Mutating a minibinder against hydroxymyristoyl-ACP dehydratase

The target was hydroxymyristoyl-ACP dehydratase from Actinomycetes.

Target sequence: MIIDRIVDVESGEYAVALVNVPNTLAVFDTHFPRFPVLPGVLLLDGMGAVARLVARQPLRRQQSIHGARFRHYVRPGDQIRITVHATEVAADAFACRAVAEVTGRKVATVRRLRFELEELR

Starting minibinder: GPIVYRLPAPQGLSVLDAIIDAGPFVVRIEGGTSYIRLYRPGEPEPDEDEEAEPVTVTPQQFFNAALEFIDDPEKRERARERFEEFKAANPQ

Predicted starting complex, target first:
Amino acid sequence: MIIDRIVDVESGEYAVALVNVPNTLAVFDTHFPRFPVLPGVLLLDGMGAVARLVARQPLRRQQSIHGARFRHYVRPGDQIRITVHATEVAADAFACRAVAEVTGRKVATVRRLRFELEELR
Amino acid sequence: GPIVYRLPAPQGLSVLDAIIDAGPFVVRIEGGTSYIRLYRPGEPEPDEDEEAEPVTVTPQQFFNAALEFIDDPEKRERARERFEEFKAANPQ
Repeated sequence: MIIDRIVDVESGEYAVALVNVPNTLAVFDTHFPRFPVLPGVLLLDGMGAVARLVARQPLRRQQSIHGARFRHYVRPGDQIRITVHATEVAADAFACRAVAEVTGRKVATVRRLRFELEELR
Repeated sequence: GPIVYRLPAPQGLSVLDAIIDAGPFVVRIEGGTSYIRLYRPGEPEPDEDEEAEPVTVTPQQFFNAALEFIDDPEKRERARERFEEFKAANPQ
């Protein structure tokens, strides 16, 4: 997912970003032809992208996800507001919580997104 | 306690998207594996760290279990339609 607008970033603490869901995404042709919805995988990917704005060091691509709650689908034309708060900033790991909202309604929440830091050379 | 369904993360999330009306869902993803739990409105939200032994399932088995959480016949039929489209796109 591409971040369309960064609303606010406080390094090591939090970030808020906006992600538009264009109706032209090819994935909607197959997911689902009569009921287009944004795949949950892409929503989680978007949360990870916002988490990378908060982290002070590069994060490895692999993430672990704990306590993800999916409540409502995201449709073509929606604008997702993703808020990420850091919860653990350590020498070898970064963890955060994330919330995704459409029109002020929570569509998904994640209690803990965790990344290992990229190794230093 | 609530049943924890275990299946590969891409498949688990795709089925979840097809049957979203059965939600809310509580999901943990580790090492490419999803651990998905369903609960009914009015039940306490399950803790992903509960002691329940996960049950390894196919996408069809997970869908069948989740469908039982939808009472509305129209929503069930829409979920079936979406799942048939998922299967057509994912023939495994």

All structures and outcomes here came from computational prediction, and none was measured in an experiment.

The first mutant, L13A, was predicted to bind the target far more loosely than the starting design. L13, in the binder's first helix, had rested against target V41 and F70, and with alanine there the binder could not be placed reliably. A methyl group was probably too short to reach this hydrophobic patch.

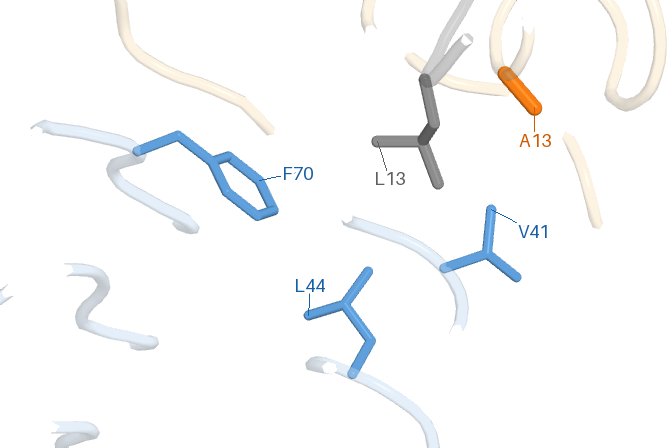
L13A laid onto the earlier pose, with the old side chain gray, the new one orange, and target V41, L44 and F70 blue. Here and below, any dashes link polar atoms that lie close in one sampled model; the text goes by what most predictions agree on, which may be fewer bonds.

For D17K, in the same helix, predicted binding was far lower. The aspartate had hydrogen-bonded to target H31 and the backbone of G40 while lying against H31, F32 and P39. Lysine traded all this for contact with target F70, and binder L16, I20 and E45 lost contacts too. A long, positive side chain apparently could not replace a compact hydrogen-bond acceptor.

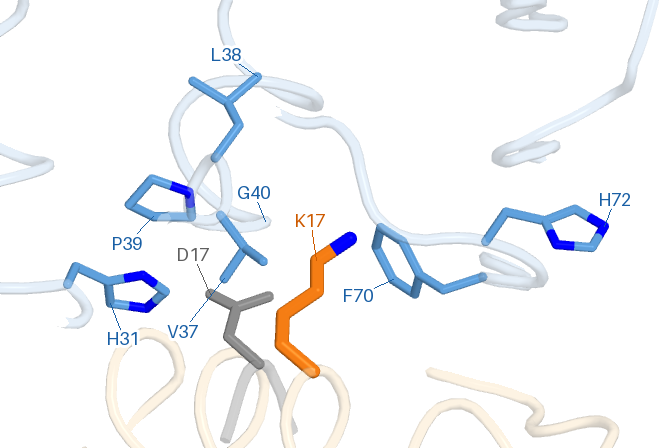
D17K with target H31, P39, G40 and F70.

The prediction for R28P was much weaker binding. R28, in the binder's second strand, had touched target H66, but the mutant had no dependable bound structure. Its neighbors V27 and I29 had paired with the target's backbone, and proline, which fits strands poorly, probably distorted that pairing.

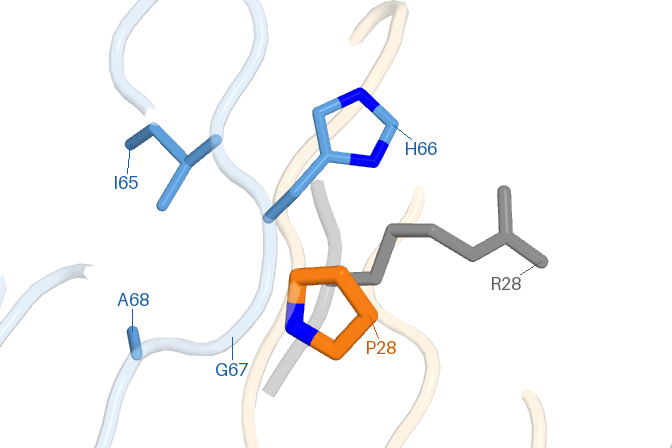
R28P laid onto the earlier pose, beside target I65, H66, G67 and A68.

Relative to the starting design, still the current lead, L13E greatly weakened the modelled association and left the binder's position uncertain. Like alanine, charged glutamate presumably lacked the nonpolar bulk that leucine had offered target V41 and F70.

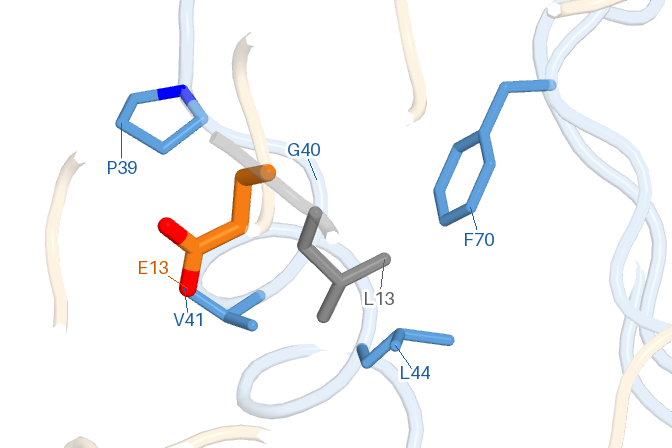
L13E with target V41, L44 and F70.

The sequence containing D17Y was computed to bind far more loosely. No trustworthy complex emerged. The aromatic ring may have been too large for the spot where aspartate had bonded to target H31 and G40.

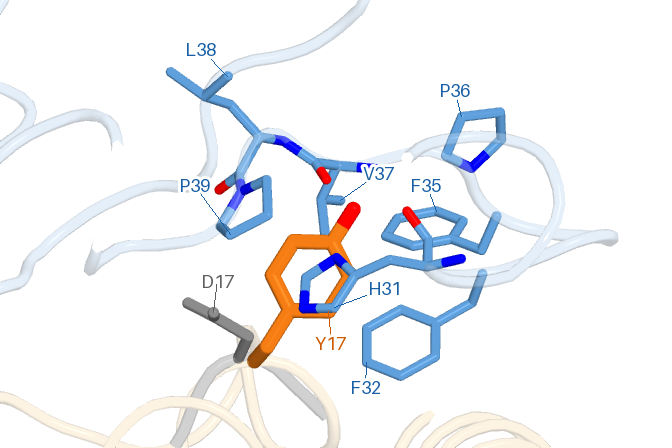
D17Y laid onto the earlier pose, near target H31, F32 and P39.

For I20L, expected binding was much lower. I20, in a binder loop, had leaned on target H72 and Y73, whereas the mutant found no well-defined placement. The two side chains are alike in size and hydrophobicity, which suggested that the position of the branch mattered.

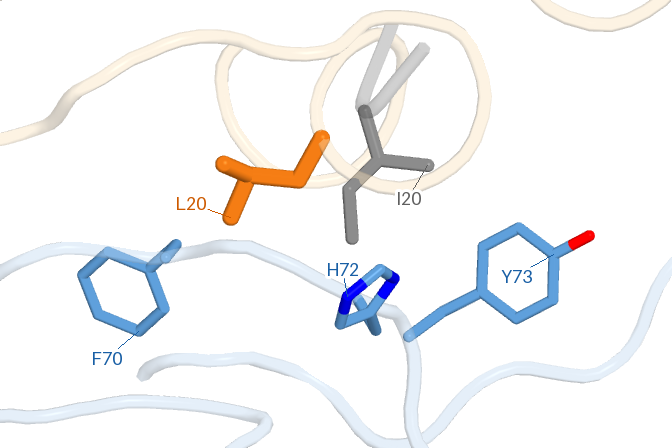
I20L laid onto the earlier pose, with target F70, H72 and Y73.

As modelled, R82E made binding far weaker. R82, in the binder's third helix, had lain against target F32 and F35, and with glutamate the bound arrangement was unresolved. Aromatic faces generally suit a long, positive side chain better than a carboxylate, a plausible reason for the loss.

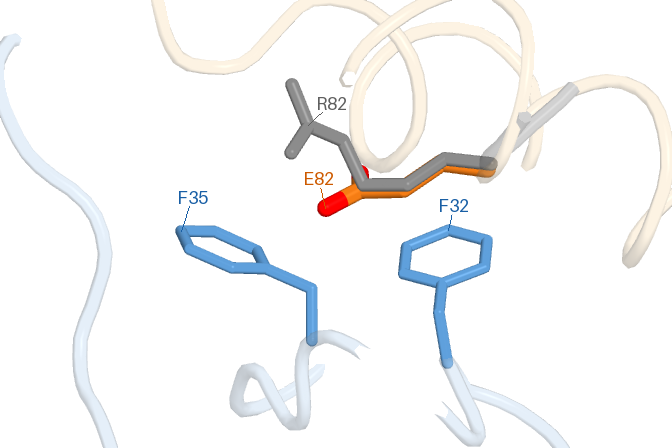
R82E laid onto the earlier pose, with target F32 and F35.

Compared with the current lead, A18T strengthened the predicted association and was carried forward. Both residues touched target F32 from the first helix. Elsewhere, binder I20 gained a backbone hydrogen bond to target Y73, and binder V27 settled against target A68. The larger threonine may have adjusted how the binder sat.

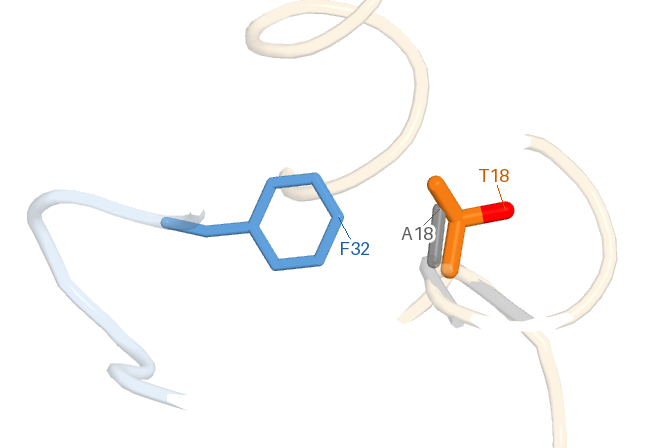
A18T beside target F32.

The mutant adding D17E was predicted to bind about as tightly as the current lead and was not kept. Glutamate retained the hydrogen bonds to target G40 and Y73 and the contact with P39, but lost H31 and F32. Binder S14 picked up a hydrogen bond to target H31, perhaps compensating, although binder I20 lost its bond to target Y73.

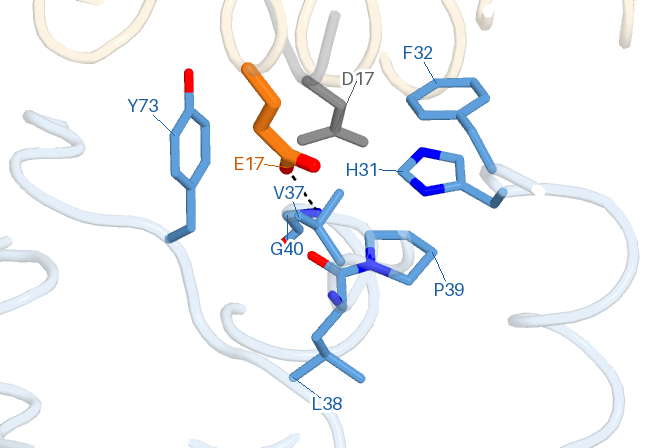
D17E with target H31, F32, P39, G40 and Y73.

For I20V, computed binding was higher, and it joined A18T in the current lead. Valine preserved isoleucine's contacts with target F70, H72 and Y73, including the backbone hydrogen bond. Binder D21 now reached target Y73, while binder V27 lost its packing against target A68. Taken with I20L, this suggested a preference for a small side chain branched at the beta carbon.

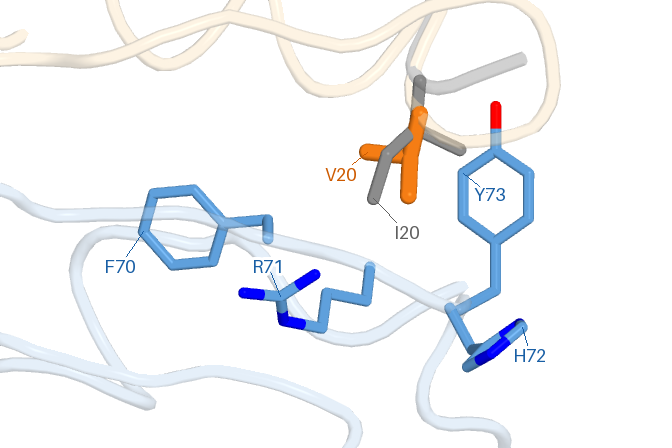
I20V with target F70, R71, H72 and Y73.

In the prediction, V27L made binding much weaker. Valine's backbone had paired with target G67 and A68, but leucine paired with and touched target I65 instead. Binder V26 left target R69, and binder E48 and D49 lost their salt bridges to target R111. The longer side chain seemed to have shifted the strand's register.

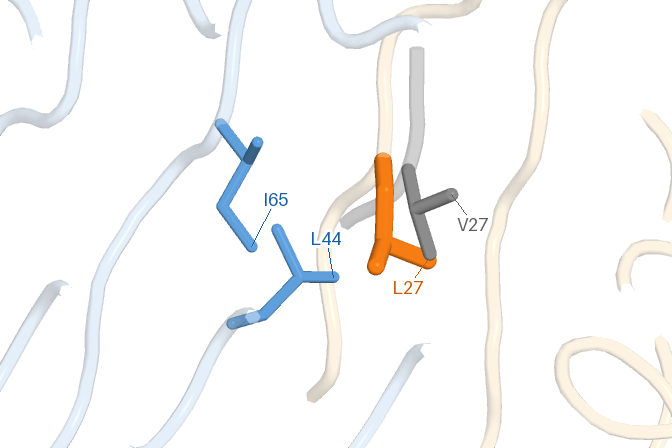
V27L with target L44 and I65, the old binder laid onto the new pose.

Relative to the current lead, I29E sharply weakened the computed association. Glutamate kept this strand position's backbone pairing and contact with target I65, though binder L13 lost target L44 and binder E85 lost target F32. The local contacts did not explain so large a drop, but placing a charge in nonpolar surroundings was a likely cost.

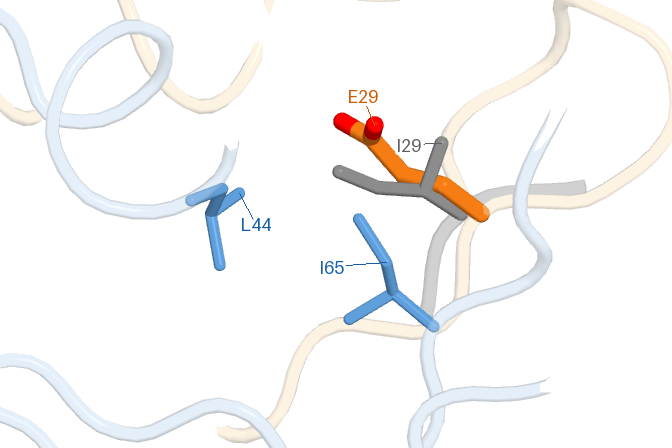
I29E with target L44 and I65.

The sequence containing G23A was predicted to bind more tightly and became the current lead. Neither residue at this loop position made a consistent contact with the target, so the contacts offered no explanation. Alanine is less flexible than glycine and may have steadied the loop before the second strand.

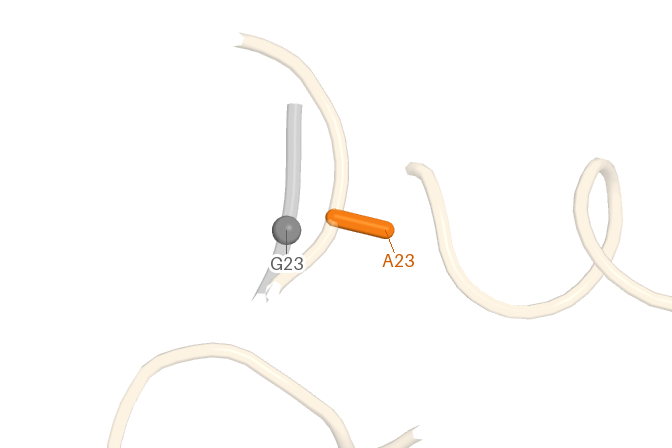
G23A, with no target residue near enough to draw.

For R82M, modelled binding was roughly steady, and arginine stayed. Methionine kept the contacts that R82 by then made with target F32, F35 and Y73, except the hydrogen bond to Y73. Binder T18, R78 and E85 gained interactions with target Y73, F35 and R34, respectively. Set beside R82E, this implied that a long side chain able to cover the rings mattered more than positive charge.

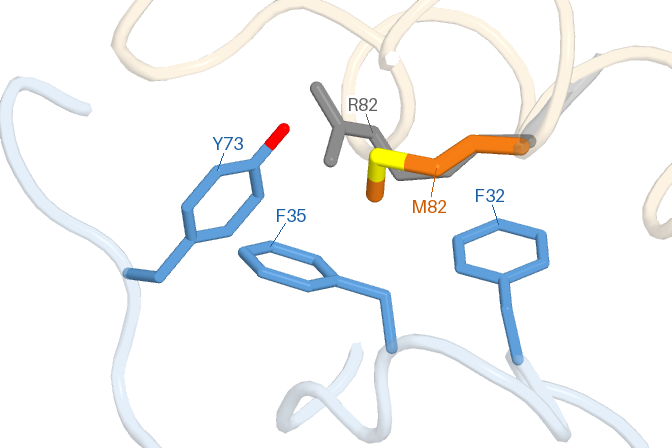
R82M with target F32, F35 and Y73.

By prediction, E85M made little difference to binding, and it was not adopted. Both side chains reached from the third helix to target F32 and P33, so the charge appeared dispensable.

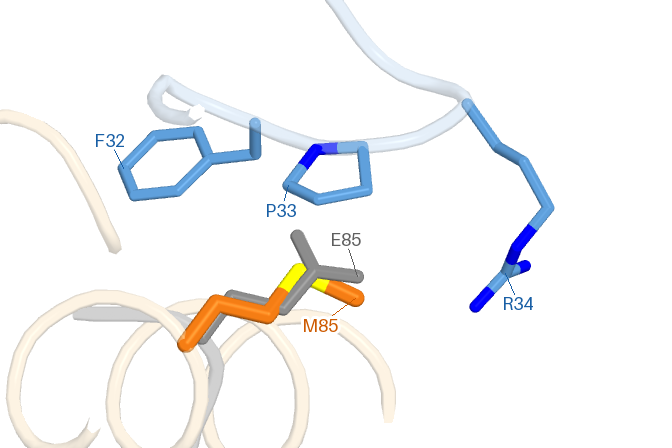
E85M with target F32, P33 and R34.

Against the current lead, D17L weakened the predicted association. Leucine kept the backbone hydrogen bond to target Y73 and lay against that residue, but gave up target H31, F32, P39 and G40. Among other shifts, binder S14 again bonded to target H31, while binder T18 lost target F32. Leucine's side chain cannot accept hydrogen bonds, which probably contributed.

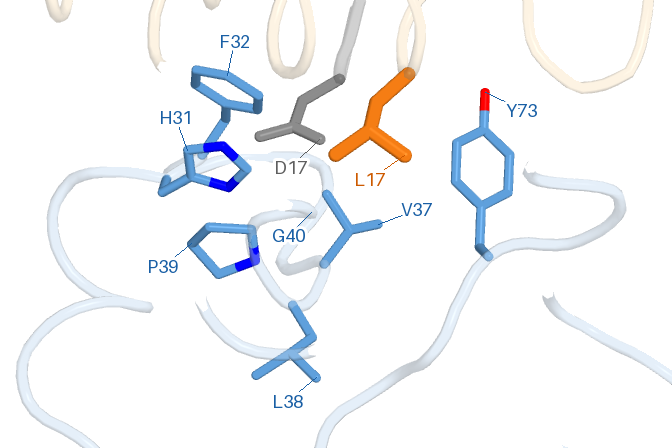
D17L with target H31, F32, P39, G40 and Y73.

The mutant with D17E, now on a lead that included I20V and G23A, was expected to bind far more loosely. Glutamate kept the hydrogen bonds to target H31, G40 and Y73 but no longer nestled against H31 and F32. Binder L13, T18 and E85 lost target L44, F32 and P33, respectively, while binder A89 gained target T30. Since this mutation had earlier been about neutral, room for its extra carbon seemed to depend on the surrounding sequence.

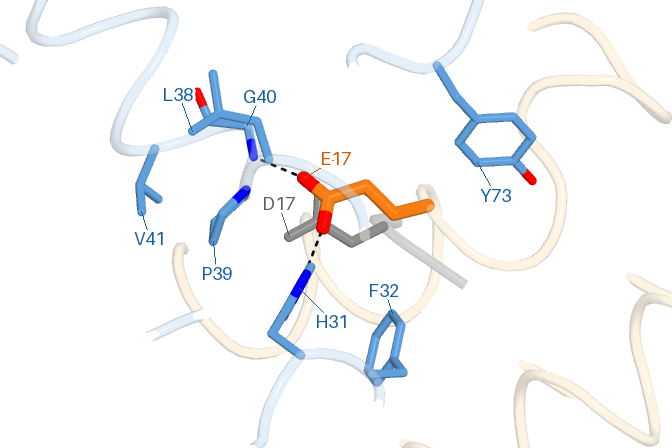
D17E with target H31, F32, P39, G40, V41 and Y73.

The best design was A18T+I20V+G23A, with a confidently modelled interface and far better predicted binding than the start.

Final sequence: GPIVYRLPAPQGLSVLDTIVDAAPFVVRIEGGTSYIRLYRPGEPEPDEDEEAEPVTVTPQQFFNAALEFIDDPEKRERARERFEEFKAANPQ

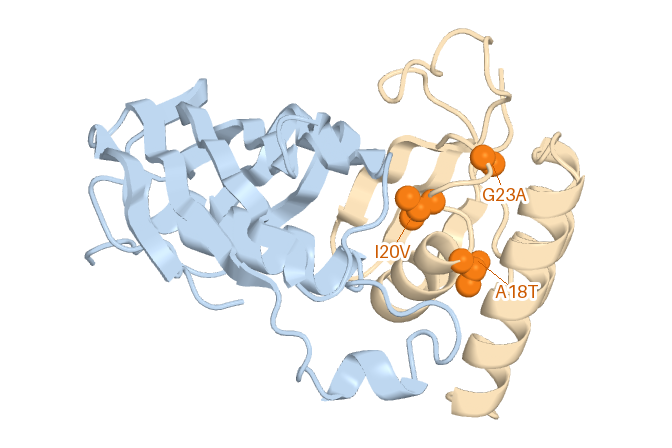
The final complex, with the target pale blue, the binder pale orange, and the side chains changed by A18T+I20V+G23A as orange spheres.

The predictions favored a first helix with a sizable hydrophobic residue, L13, against target V41, L44 and F70, a short hydrogen-bond acceptor, D17, at target H31 and G40, and threonine at position 18 beside target F32. In the following loop they preferred small, beta-branched V20 against target F70 through Y73, and alanine over glycine at position 23. They also favored a strand whose V27 and I29 paired with the backbone of target I65, G67 and A68, and a long arginine or methionine at binder position 82 across target F32, F35 and Y73. Binder E45, E48 and D49 formed salt bridges with target arginines, though no mutant tested them.

The changes to avoid, on these predictions, were shrinking L13, replacing D17, putting leucine at binder position 20 or 27, inserting proline at 28, and placing glutamate at 13, 29 or 82, where the binder faced nonpolar or aromatic parts of the target.